Side-chain swaps in an antibody Fv against a bacterial YtkA-like protein

A phenylalanine on a loop of the target lies where the heavy and light chains of the starting antibody meet, within reach of both. The target is a bacterial YtkA-like domain-containing protein, possibly just one domain of it, and the site spans several loops and neighboring strands.

Target sequence: MQVSKHISIIWTFLFLISCNENNTLSPQFEPEITNNTDSFEFQATGVNNVTQTLTYTWENTGTQANINQASIITSGSATLKIEDTNGEVVYQKDLKENGNFSSVFGFSGDWKITVTLSKMSGDINFRVEKSTP

Starting Fv: VH: DVQLQESGPSLVKPSQTLSLTCSVTGDSITSKAWSWIRKFPGNRLEYMGYVTRSGRTYYNPSLKSRISITRDTSKNQYYLDLNSVTTEDTATYYCANGPLRYWGQGTLVTVSA VL: DIVLTQSPATLSVTPGNSVSLSCRASQSVDRGLHWYQQKSHESPRLLIKFASQLESGIPSRFSGSGSGTDFTLSINSVETEDFGMYFCQQSYGYHRTFGGGTKLEIK

Predicted starting complex, target first:
Amino acid sequence: MQVSKHISIIWTFLFLISCNENNTLSPQFEPEITNNTDSFEFQATGVNNVTQTLTYTWENTGTQANINQASIITSGSATLKIEDTNGEVVYQKDLKENGNFSSVFGFSGDWKITVTLSKMSGDINFRVEKSTP
Amino acid sequence: DVQLQESGPSLVKPSQTLSLTCSVTGDSITSKAWSWIRKFPGNRLEYMGYVTRSGRTYYNPSLKSRISITRDTSKNQYYLDLNSVTTEDTATYYCANGPLRYWGQGTLVTVSA
Amino acid sequence: DIVLTQSPATLSVTPGNSVSLSCRASQSVDRGLHWYQQKSHESPRLLIKFASQLESGIPSRFSGSGSGTDFTLSINSVETEDFGMYFCQQSYGYHRTFGGGTKLEIK
Repeated sequence: MQVSKHISIIWTFLFLISCNENNTLSPQFEPEITNNTDSFEFQATGVNNVTQTLTYTWENTGTQANINQASIITSGSATLKIEDTNGEVVYQKDLKENGNFSSVFGFSGDWKITVTLSKMSGDINFRVEKSTP
Repeated sequence: DVQLQESGPSLVKPSQTLSLTCSVTGDSITSKAWSWIRKFPGNRLEYMGYVTRSGRTYYNPSLKSRISITRDTSKNQYYLDLNSVTTEDTATYYCANGPLRYWGQGTLVTVSA
Repeated sequence: DIVLTQSPATLSVTPGNSVSLSCRASQSVDRGLHWYQQKSHESPRLLIKFASQLESGIPSRFSGSGSGTDFTLSINSVETEDFGMYFCQQSYGYHRTFGGGTKLEIK
């Protein structure tokens, strides 16, 4: 009983590892996300011709955000949109525009971060942080 | 245009639970935040609490042990439950959106034996 | 809790004159301070958001100023429809609180 359970677990694990490493579907896009209260970070390197919309819920306890964008877009397009807890757009910008920016004022709570990629290749990096006085 | 309408009892006995419904039209209840406010005799306003887009709730600390705000997305409604009421809970109750831009017309709830 | 103290409690004014209403917060609320009007038997109406942003449809005789702890609502040339209660409300952080209100009445 115990030996067959260990063998079954090992076999299943090896099969899943093999499927992940050698499956018929190549990884298309796996961004690195850090999502903490008052601080959100998004990084994706080596993005290759991706069309996708990603949404995240981000807790902001303040009334404004600071955004740092540092991306390299080699083809296609990528946009960042941020909505406050009430669904009002407080920031919208093409991710190719690198620099430090501020949102307009919004209501604290669960903000929505939307990243929209259209046939996009390159590297994406941005950070969204609660503004402090 | 967003419209909000409170409904529920106008009279509640002490120690019972006060339950109110807010019906929302003109917007999806899951895309926004929604609030409950009350106005006491003497024109004092109290912000009771709100539910966020994601369903998290934030309550006035003075009510934290007695208050519950919930949603029913299929009916596009959200609710206030206030447990163990006393005569001090007599007030006009308003539902409102998160920024308090759109308000219901208010419903007077009297707590008495 | 962030306490909002409004003064004066009652303000009597002759129509045509200008007034200022004060709201003071017990700690900084940055620009998360909003102003509401409530007339008898009506629901509150948003006038000013984020200290100084005039809400759509509100007459330009209303304006707001301040940040941090000291805020002012100004009404240039008060009209008869402006009489009623005025409340400040803060939305900084997790907690929302109201001030005690100022009653604006005809002199």

All structures and binding outcomes here are computational estimates, and none has been measured. Antibody residues carry H: for the heavy chain or L: for the light chain and are numbered sequentially along each chain. Residues without a prefix belong to the target, including that central phenylalanine, Phe107. Each trial is built on the running best and compared with it, beginning with the starting Fv.

Trial 1. The swap is H:Pro99Asp in CDR-H3, where the proline rests against Asn86 and Phe107. It is predicted to be neutral, and the running best is unchanged. The aspartate touches the same two residues. Elsewhere, H:Arg53 gains a hydrogen bond to the Thr85 backbone and H:Lys32 loses contact with Gly87. The proline ring seems dispensable here, since a small charged side chain serves about as well.

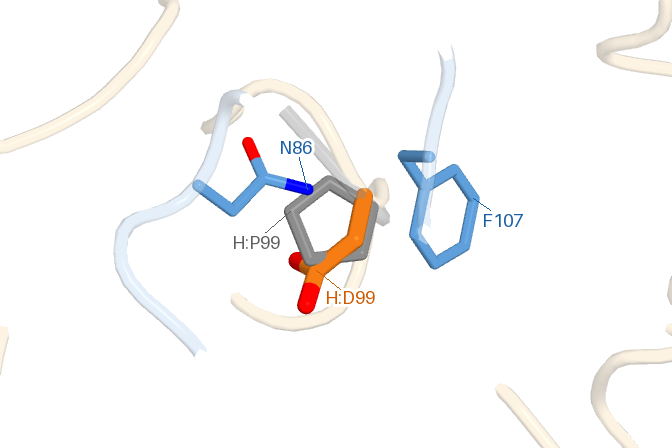
H:Pro99Asp beside Asn86 and Phe107, with the old side chain in gray, the new one in orange and target residues in blue. Dashes in these pictures mark polar contacts in a single prediction; some don't hold up in repeat predictions, and the text doesn't count them.

Trial 2. L:Phe50Leu changes a CDR-L2 ring that lies against Thr63, Phe105, Gly106 and Phe107. The variant is predicted to bind more weakly and is set aside. Its placement on the target is too uncertain to assign contacts. Leucine is still hydrophobic, but it is shorter and branched, and it may be a poor substitute for a flat ring on a patch bearing two phenylalanines.

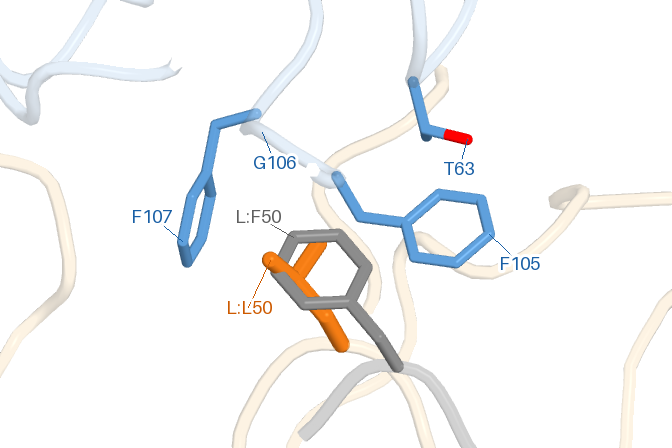
L:Phe50Leu with Thr63, Phe105, Gly106 and Phe107.

Trial 3. L:Arg96Ser shortens a CDR-L3 residue that hydrogen-bonds to both the backbone and the side chain of Ser108. This scores far below the running best and is dropped. Again no reliable bound arrangement emerges, so the explanation is tentative. Arginine holds several hydrogen-bond donors at the end of a long arm, and serine probably can neither reach Ser108 nor fill the vacated space.

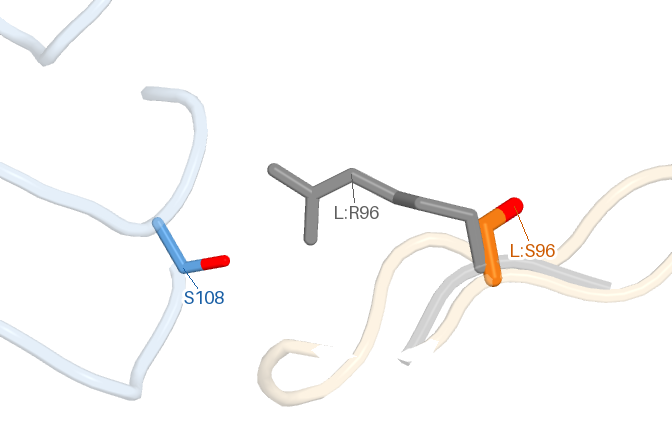
L:Arg96Ser near Ser108, with the variant laid onto the earlier design's pose.

Trial 4. H:Tyr50Gly removes a CDR-H2 side chain that only grazes Ser108. The predicted effect is neutral, so the tyrosine stays. Glycine makes no consistent contact with the target. L:Tyr94 trades Thr61 for Gly109, and L:Arg96 loses its bond to the Ser108 side chain. The tyrosine apparently adds little to the interface, and that particular arginine bond may matter less than the rest of the arginine's role.

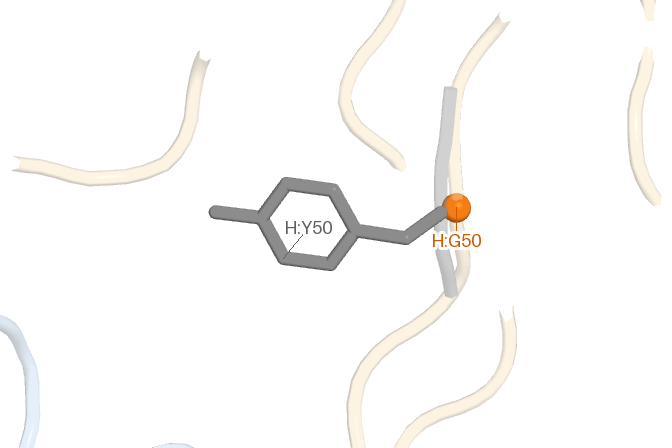
H:Tyr50Gly, with the old binder laid onto the new pose and no target residue close enough to be drawn.

Trial 5. In CDR-L1, L:Arg31Ser replaces an arginine that leans on Phe105. The variant scores level with the running best and is not kept. Serine still touches Phe105, and L:Tyr94 picks up a contact with Glu59. Although arginine can stack favorably on an aromatic ring, this contact seems to need neither its length nor its charge.

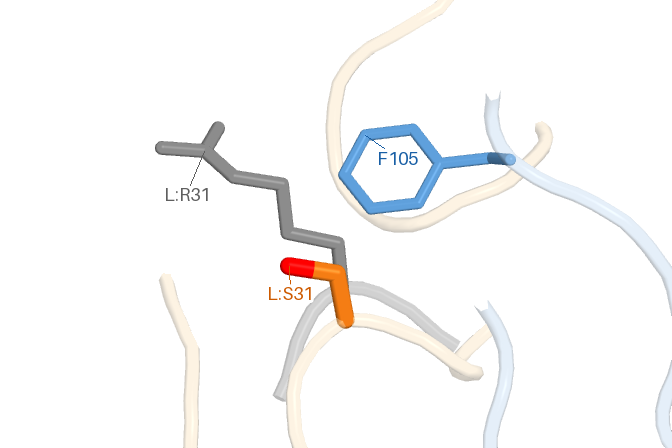
L:Arg31Ser next to Phe105.

Trial 6. Two swaps come together, H:Thr52Ser and H:Pro99Ser. The threonine, in CDR-H2, sits against Asp110 and hydrogen-bonds to it, while the proline touches Asn86 and Phe107. The pair is predicted to be neutral, and neither is carried forward. H:Ser52 keeps the hydrogen bond but loses the packing. H:Ser99 stays against Phe107 and bonds to Asn86 through its own backbone, while H:Lys32 loses Gly87. A hydroxyl may be enough at H:52, though opposing effects of the two swaps could be cancelling.

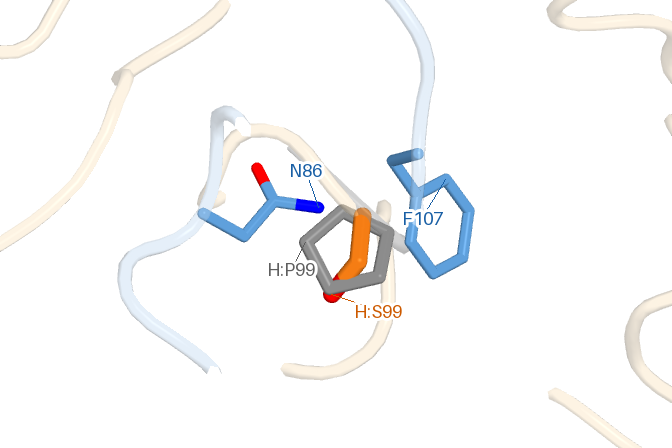
H:Pro99Ser with Asn86 and Phe107.

Trial 7. L:Arg31Lys exchanges the arginine beside Phe105 for the other long, positively charged residue. No appreciable change in binding is predicted, and the starting Fv remains the running best. Lysine keeps the Phe105 contact, and nothing shifts elsewhere. As with serine, the result suggests that the arginine's guanidinium group offers no special advantage here.

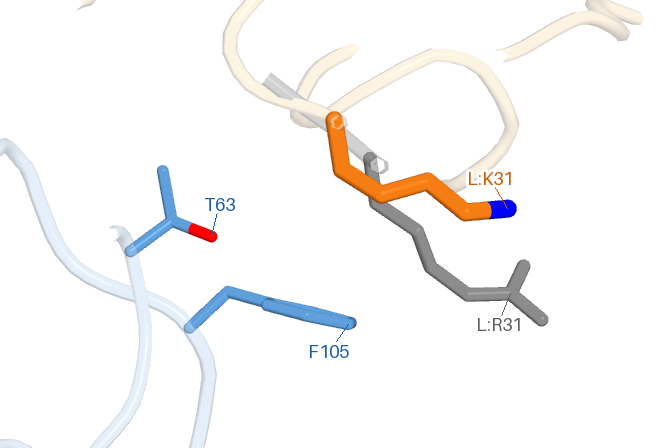
L:Arg31Lys with Thr63 and Phe105.

Trial 8. H:Arg53Trp in CDR-H2 is combined with L:Tyr94Phe in CDR-L3. The arginine lies along Thr85 and Lys112 and hydrogen-bonds to the Asp110 backbone, and the tyrosine touches Thr61. The variant is predicted to bind much more tightly and becomes the running best. H:Trp53 preserves the arginine's contacts and adds Thr57 and Trp111, while L:Phe94 reaches Glu59 and Gly109 as well as Thr61. H:Tyr58 now touches and hydrogen-bonds to Asp110, L:Ser91 gains a backbone-to-backbone bond with Ser108, and H:Lys32 loses Gly87. Plausibly the broad indole covers more of the strand surface and removes a positive charge from beside Lys112, but this trial cannot divide the credit between the swaps.

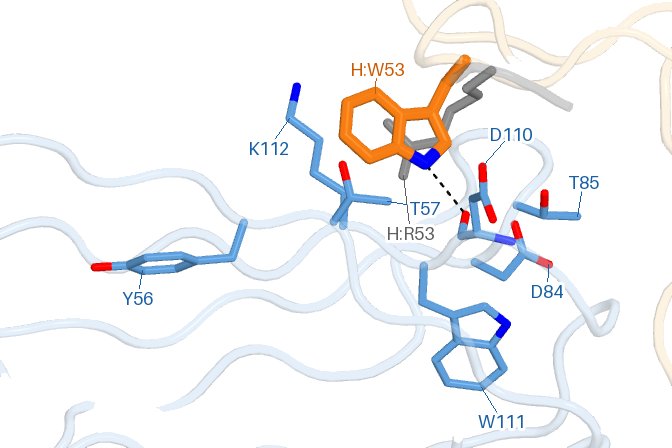
H:Arg53Trp among Thr57, Thr85, Asp110, Trp111 and Lys112.

Trial 9. H:Ala33Gly takes the methyl group off a CDR-H1 residue that touches Asn86. The swap is predicted to be beneficial and joins the running best. Glycine forms a backbone-to-backbone hydrogen bond with Asn86, and H:Trp53 forms another with Thr85. H:Pro99 gains Glu88, while L:Arg96 gives up its bond to the Ser108 side chain. Losing the methyl probably lets the heavy chain settle close enough to this target loop for the main chains to pair.

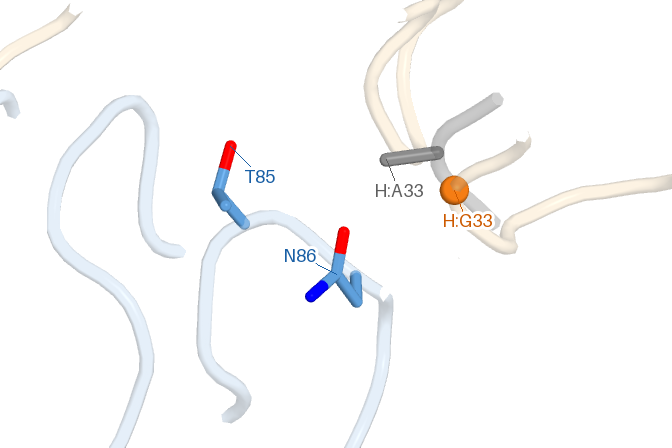
H:Ala33Gly beside Thr85 and Asn86.

Trial 10. L:Arg31Gln puts a neutral amide in place of the arginine against Phe105. It scores above the running best and is carried forward. Glutamine keeps the Phe105 contact. In CDR-L3, a backbone hydrogen bond to Ser108 passes from L:Gly93 to L:Tyr92, and L:Phe94 also comes to touch Ser108. The local contacts do not explain the gain, since all four residues tried here touch Phe105. Nor is loss of charge a sufficient reason, given that serine was neutral. The CDR-L3 adjustment may contribute, and serine and lysine were tried on an earlier design, which limits the comparison.

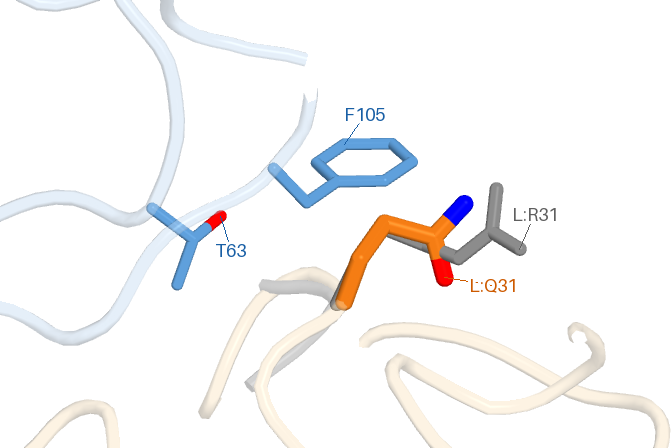
L:Arg31Gln with Thr63 and Phe105.

Trial 11. L:Phe50Leu is made on the current design, where the ring lies across Phe105, Gly106 and Phe107. It is predicted to be strongly deleterious and is discarded. Leucine touches Thr63, Phe105 and Gly106 but misses Phe107. Across the interface, the bonds from H:Gly33 to Asn86 and from H:Ser54 to Asp110 disappear, as does the contact between H:Pro99 and Glu88. Asp110 gains a salt bridge from H:Arg56 and a hydrogen bond and packing from H:Tyr58, evidently without making up the loss. Together with trial 2, this suggests that a ring spanning both target phenylalanines helps seat the whole Fv.

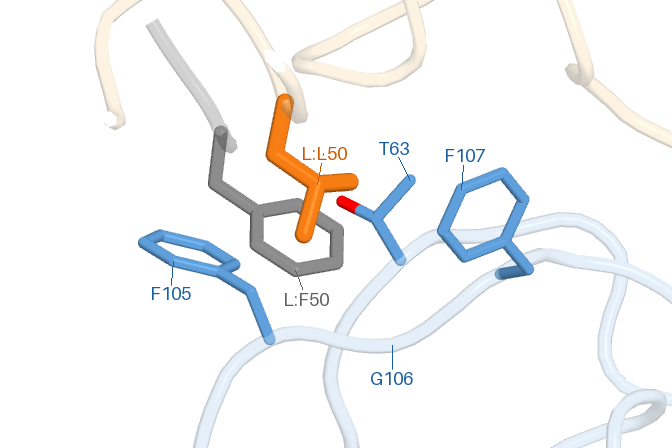
L:Phe50Leu with Thr63 and the Phe105 to Phe107 segment.

Trial 12. L:Tyr92Met alters a CDR-L3 residue that touches Gly62, hydrogen-bonds to Lys130 and bonds to Ser108 through its own backbone. The outcome is predicted to be neutral, and tyrosine is retained. Methionine preserves the Gly62 contact and the backbone bond but loses the link to Lys130. That link appears to be worth little, as is common when a flexible lysine can bond to water instead.

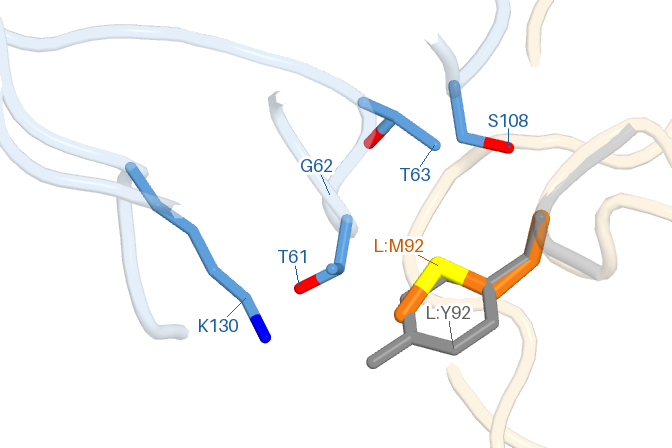
L:Tyr92Met with Gly62, Ser108 and Lys130.

Trial 13. H:Thr52Ile is paired with L:Phe50Gly. The threonine touches and hydrogen-bonds to Asp110, and the phenylalanine covers Phe105, Gly106 and Phe107. The variant scores below the running best, and both swaps are left behind. Isoleucine sits against Asp110 with no hydroxyl to offer, and glycine only brushes Phe105. H:Ser54 and H:Trp53 lose a hydrogen bond and a packing contact with Asp110, respectively, and L:Gln31 loses Phe105. In return, H:Arg56 forms a salt bridge with Asp110, H:Pro99 touches Phe107 and L:His34 touches Phe105. Either a nonpolar group against the carboxylate or the missing ring could be responsible. The drop is smaller than for leucine alone in trial 11, so the penalty does not simply follow the bulk removed at L:50.

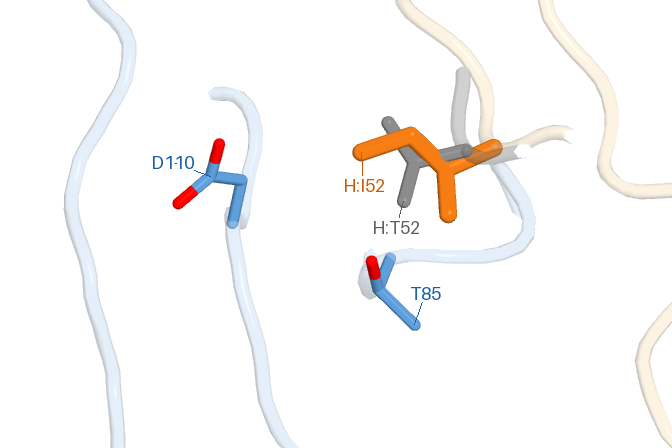
H:Thr52Ile with Thr85 and Asp110.

Trial 14. L:Phe94Gly strips away a ring that touches Glu59, Thr61, Ser108 and Gly109. Binding is predicted to be about the same, and the running best keeps its phenylalanine. Glycine has no lasting contact with the target, while H:Pro99 gains Phe107. The ring seems to contribute little despite its many neighbors. This points toward H:Trp53 as the main source of the gain in trial 8, although the design has changed since then and tryptophan was never tried alone.

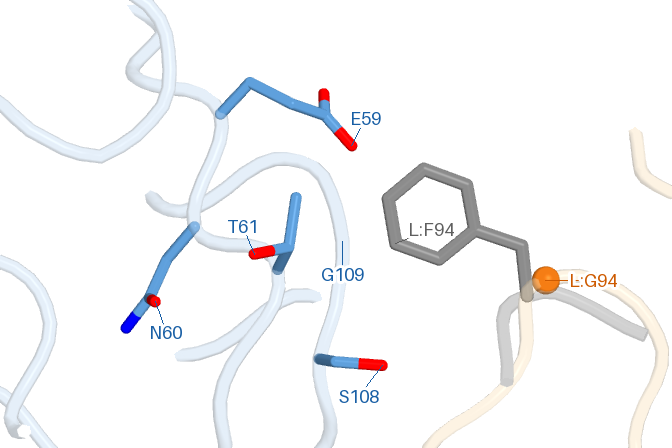
L:Phe94Gly with Glu59, Thr61, Ser108 and Gly109.

Trial 15. The swaps are H:Arg56Pro in CDR-H2 and L:Ser91Pro in CDR-L3. The arginine by now only skims Glu59 and Asp110. The serine touches Phe107 and makes two hydrogen bonds to Ser108 through its backbone, one of them to the target's backbone. The variant is predicted to bind far more weakly and is not adopted. H:Pro56 just grazes Asp110. L:Pro91 keeps Phe107 and one bond to Ser108 but loses the backbone-to-backbone bond. The L:Tyr92 bond to Ser108 reverts to L:Gly93, L:Phe94 loses Ser108, and H:Pro99 gains Phe107. Proline lacks a backbone NH and restricts loop shape, so disruption of CDR-L3 is a likely cause, though the proline in CDR-H2 may share the blame.

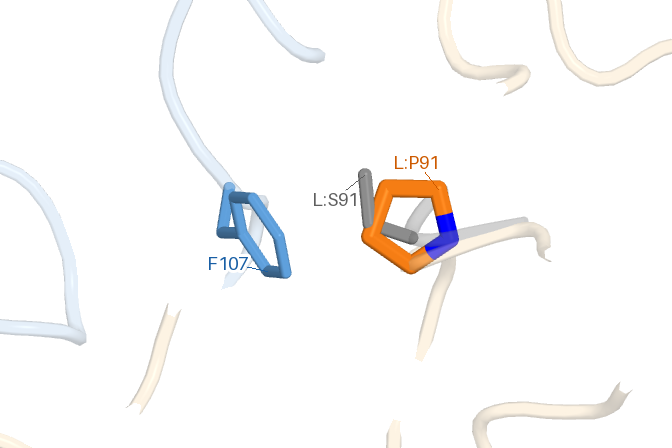
L:Ser91Pro beside Phe107.

The overall best is the design from trial 10, carrying H:Ala33Gly, H:Arg53Trp, L:Arg31Gln and L:Tyr94Phe. It is predicted to bind much more tightly than the starting Fv, and its interface is modelled with confidence.

Final Fv: VH: DVQLQESGPSLVKPSQTLSLTCSVTGDSITSKGWSWIRKFPGNRLEYMGYVTWSGRTYYNPSLKSRISITRDTSKNQYYLDLNSVTTEDTATYYCANGPLRYWGQGTLVTVSA VL: DIVLTQSPATLSVTPGNSVSLSCRASQSVDQGLHWYQQKSHESPRLLIKFASQLESGIPSRFSGSGSGTDFTLSINSVETEDFGMYFCQQSYGFHRTFGGGTKLEIK

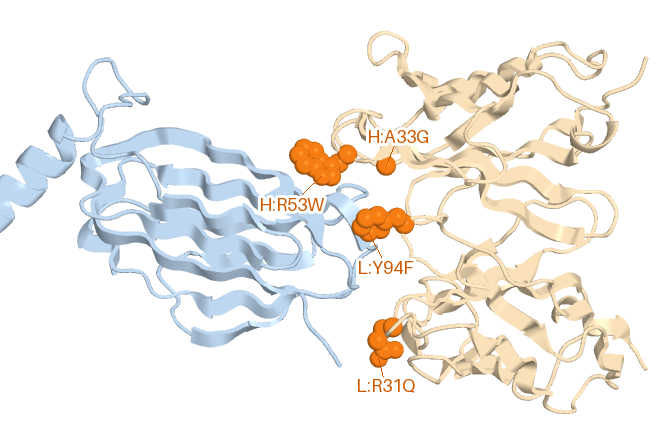
The whole final complex, with the target in pale blue, the binder in pale orange and side chains that differ from the start as orange spheres.

The predictions favor a light chain that grips the stretch from Phe105 to Ser108. That means an aromatic ring at L:50 across Phe105, Gly106 and Phe107, a long hydrogen-bond donor such as arginine at L:96, and a backbone at L:91 that is free to pair with Ser108. Glutamine is preferred at L:31, for reasons that remain unclear.

On the heavy chain, they favor glycine at H:33 for a close approach to Asn86 and, less directly, tryptophan at H:53 over Thr57, Thr85, Trp111 and Lys112. Small hydroxyl side chains at H:52 and H:54 suit Asp110, though their individual worth is not isolated. H:50, H:99, L:92 and L:94 tolerate the replacements tried. The predictions argue against leucine at L:50 and serine at L:96, and against two combinations whose members were not separated: isoleucine at H:52 with glycine at L:50, and prolines at H:56 and L:91.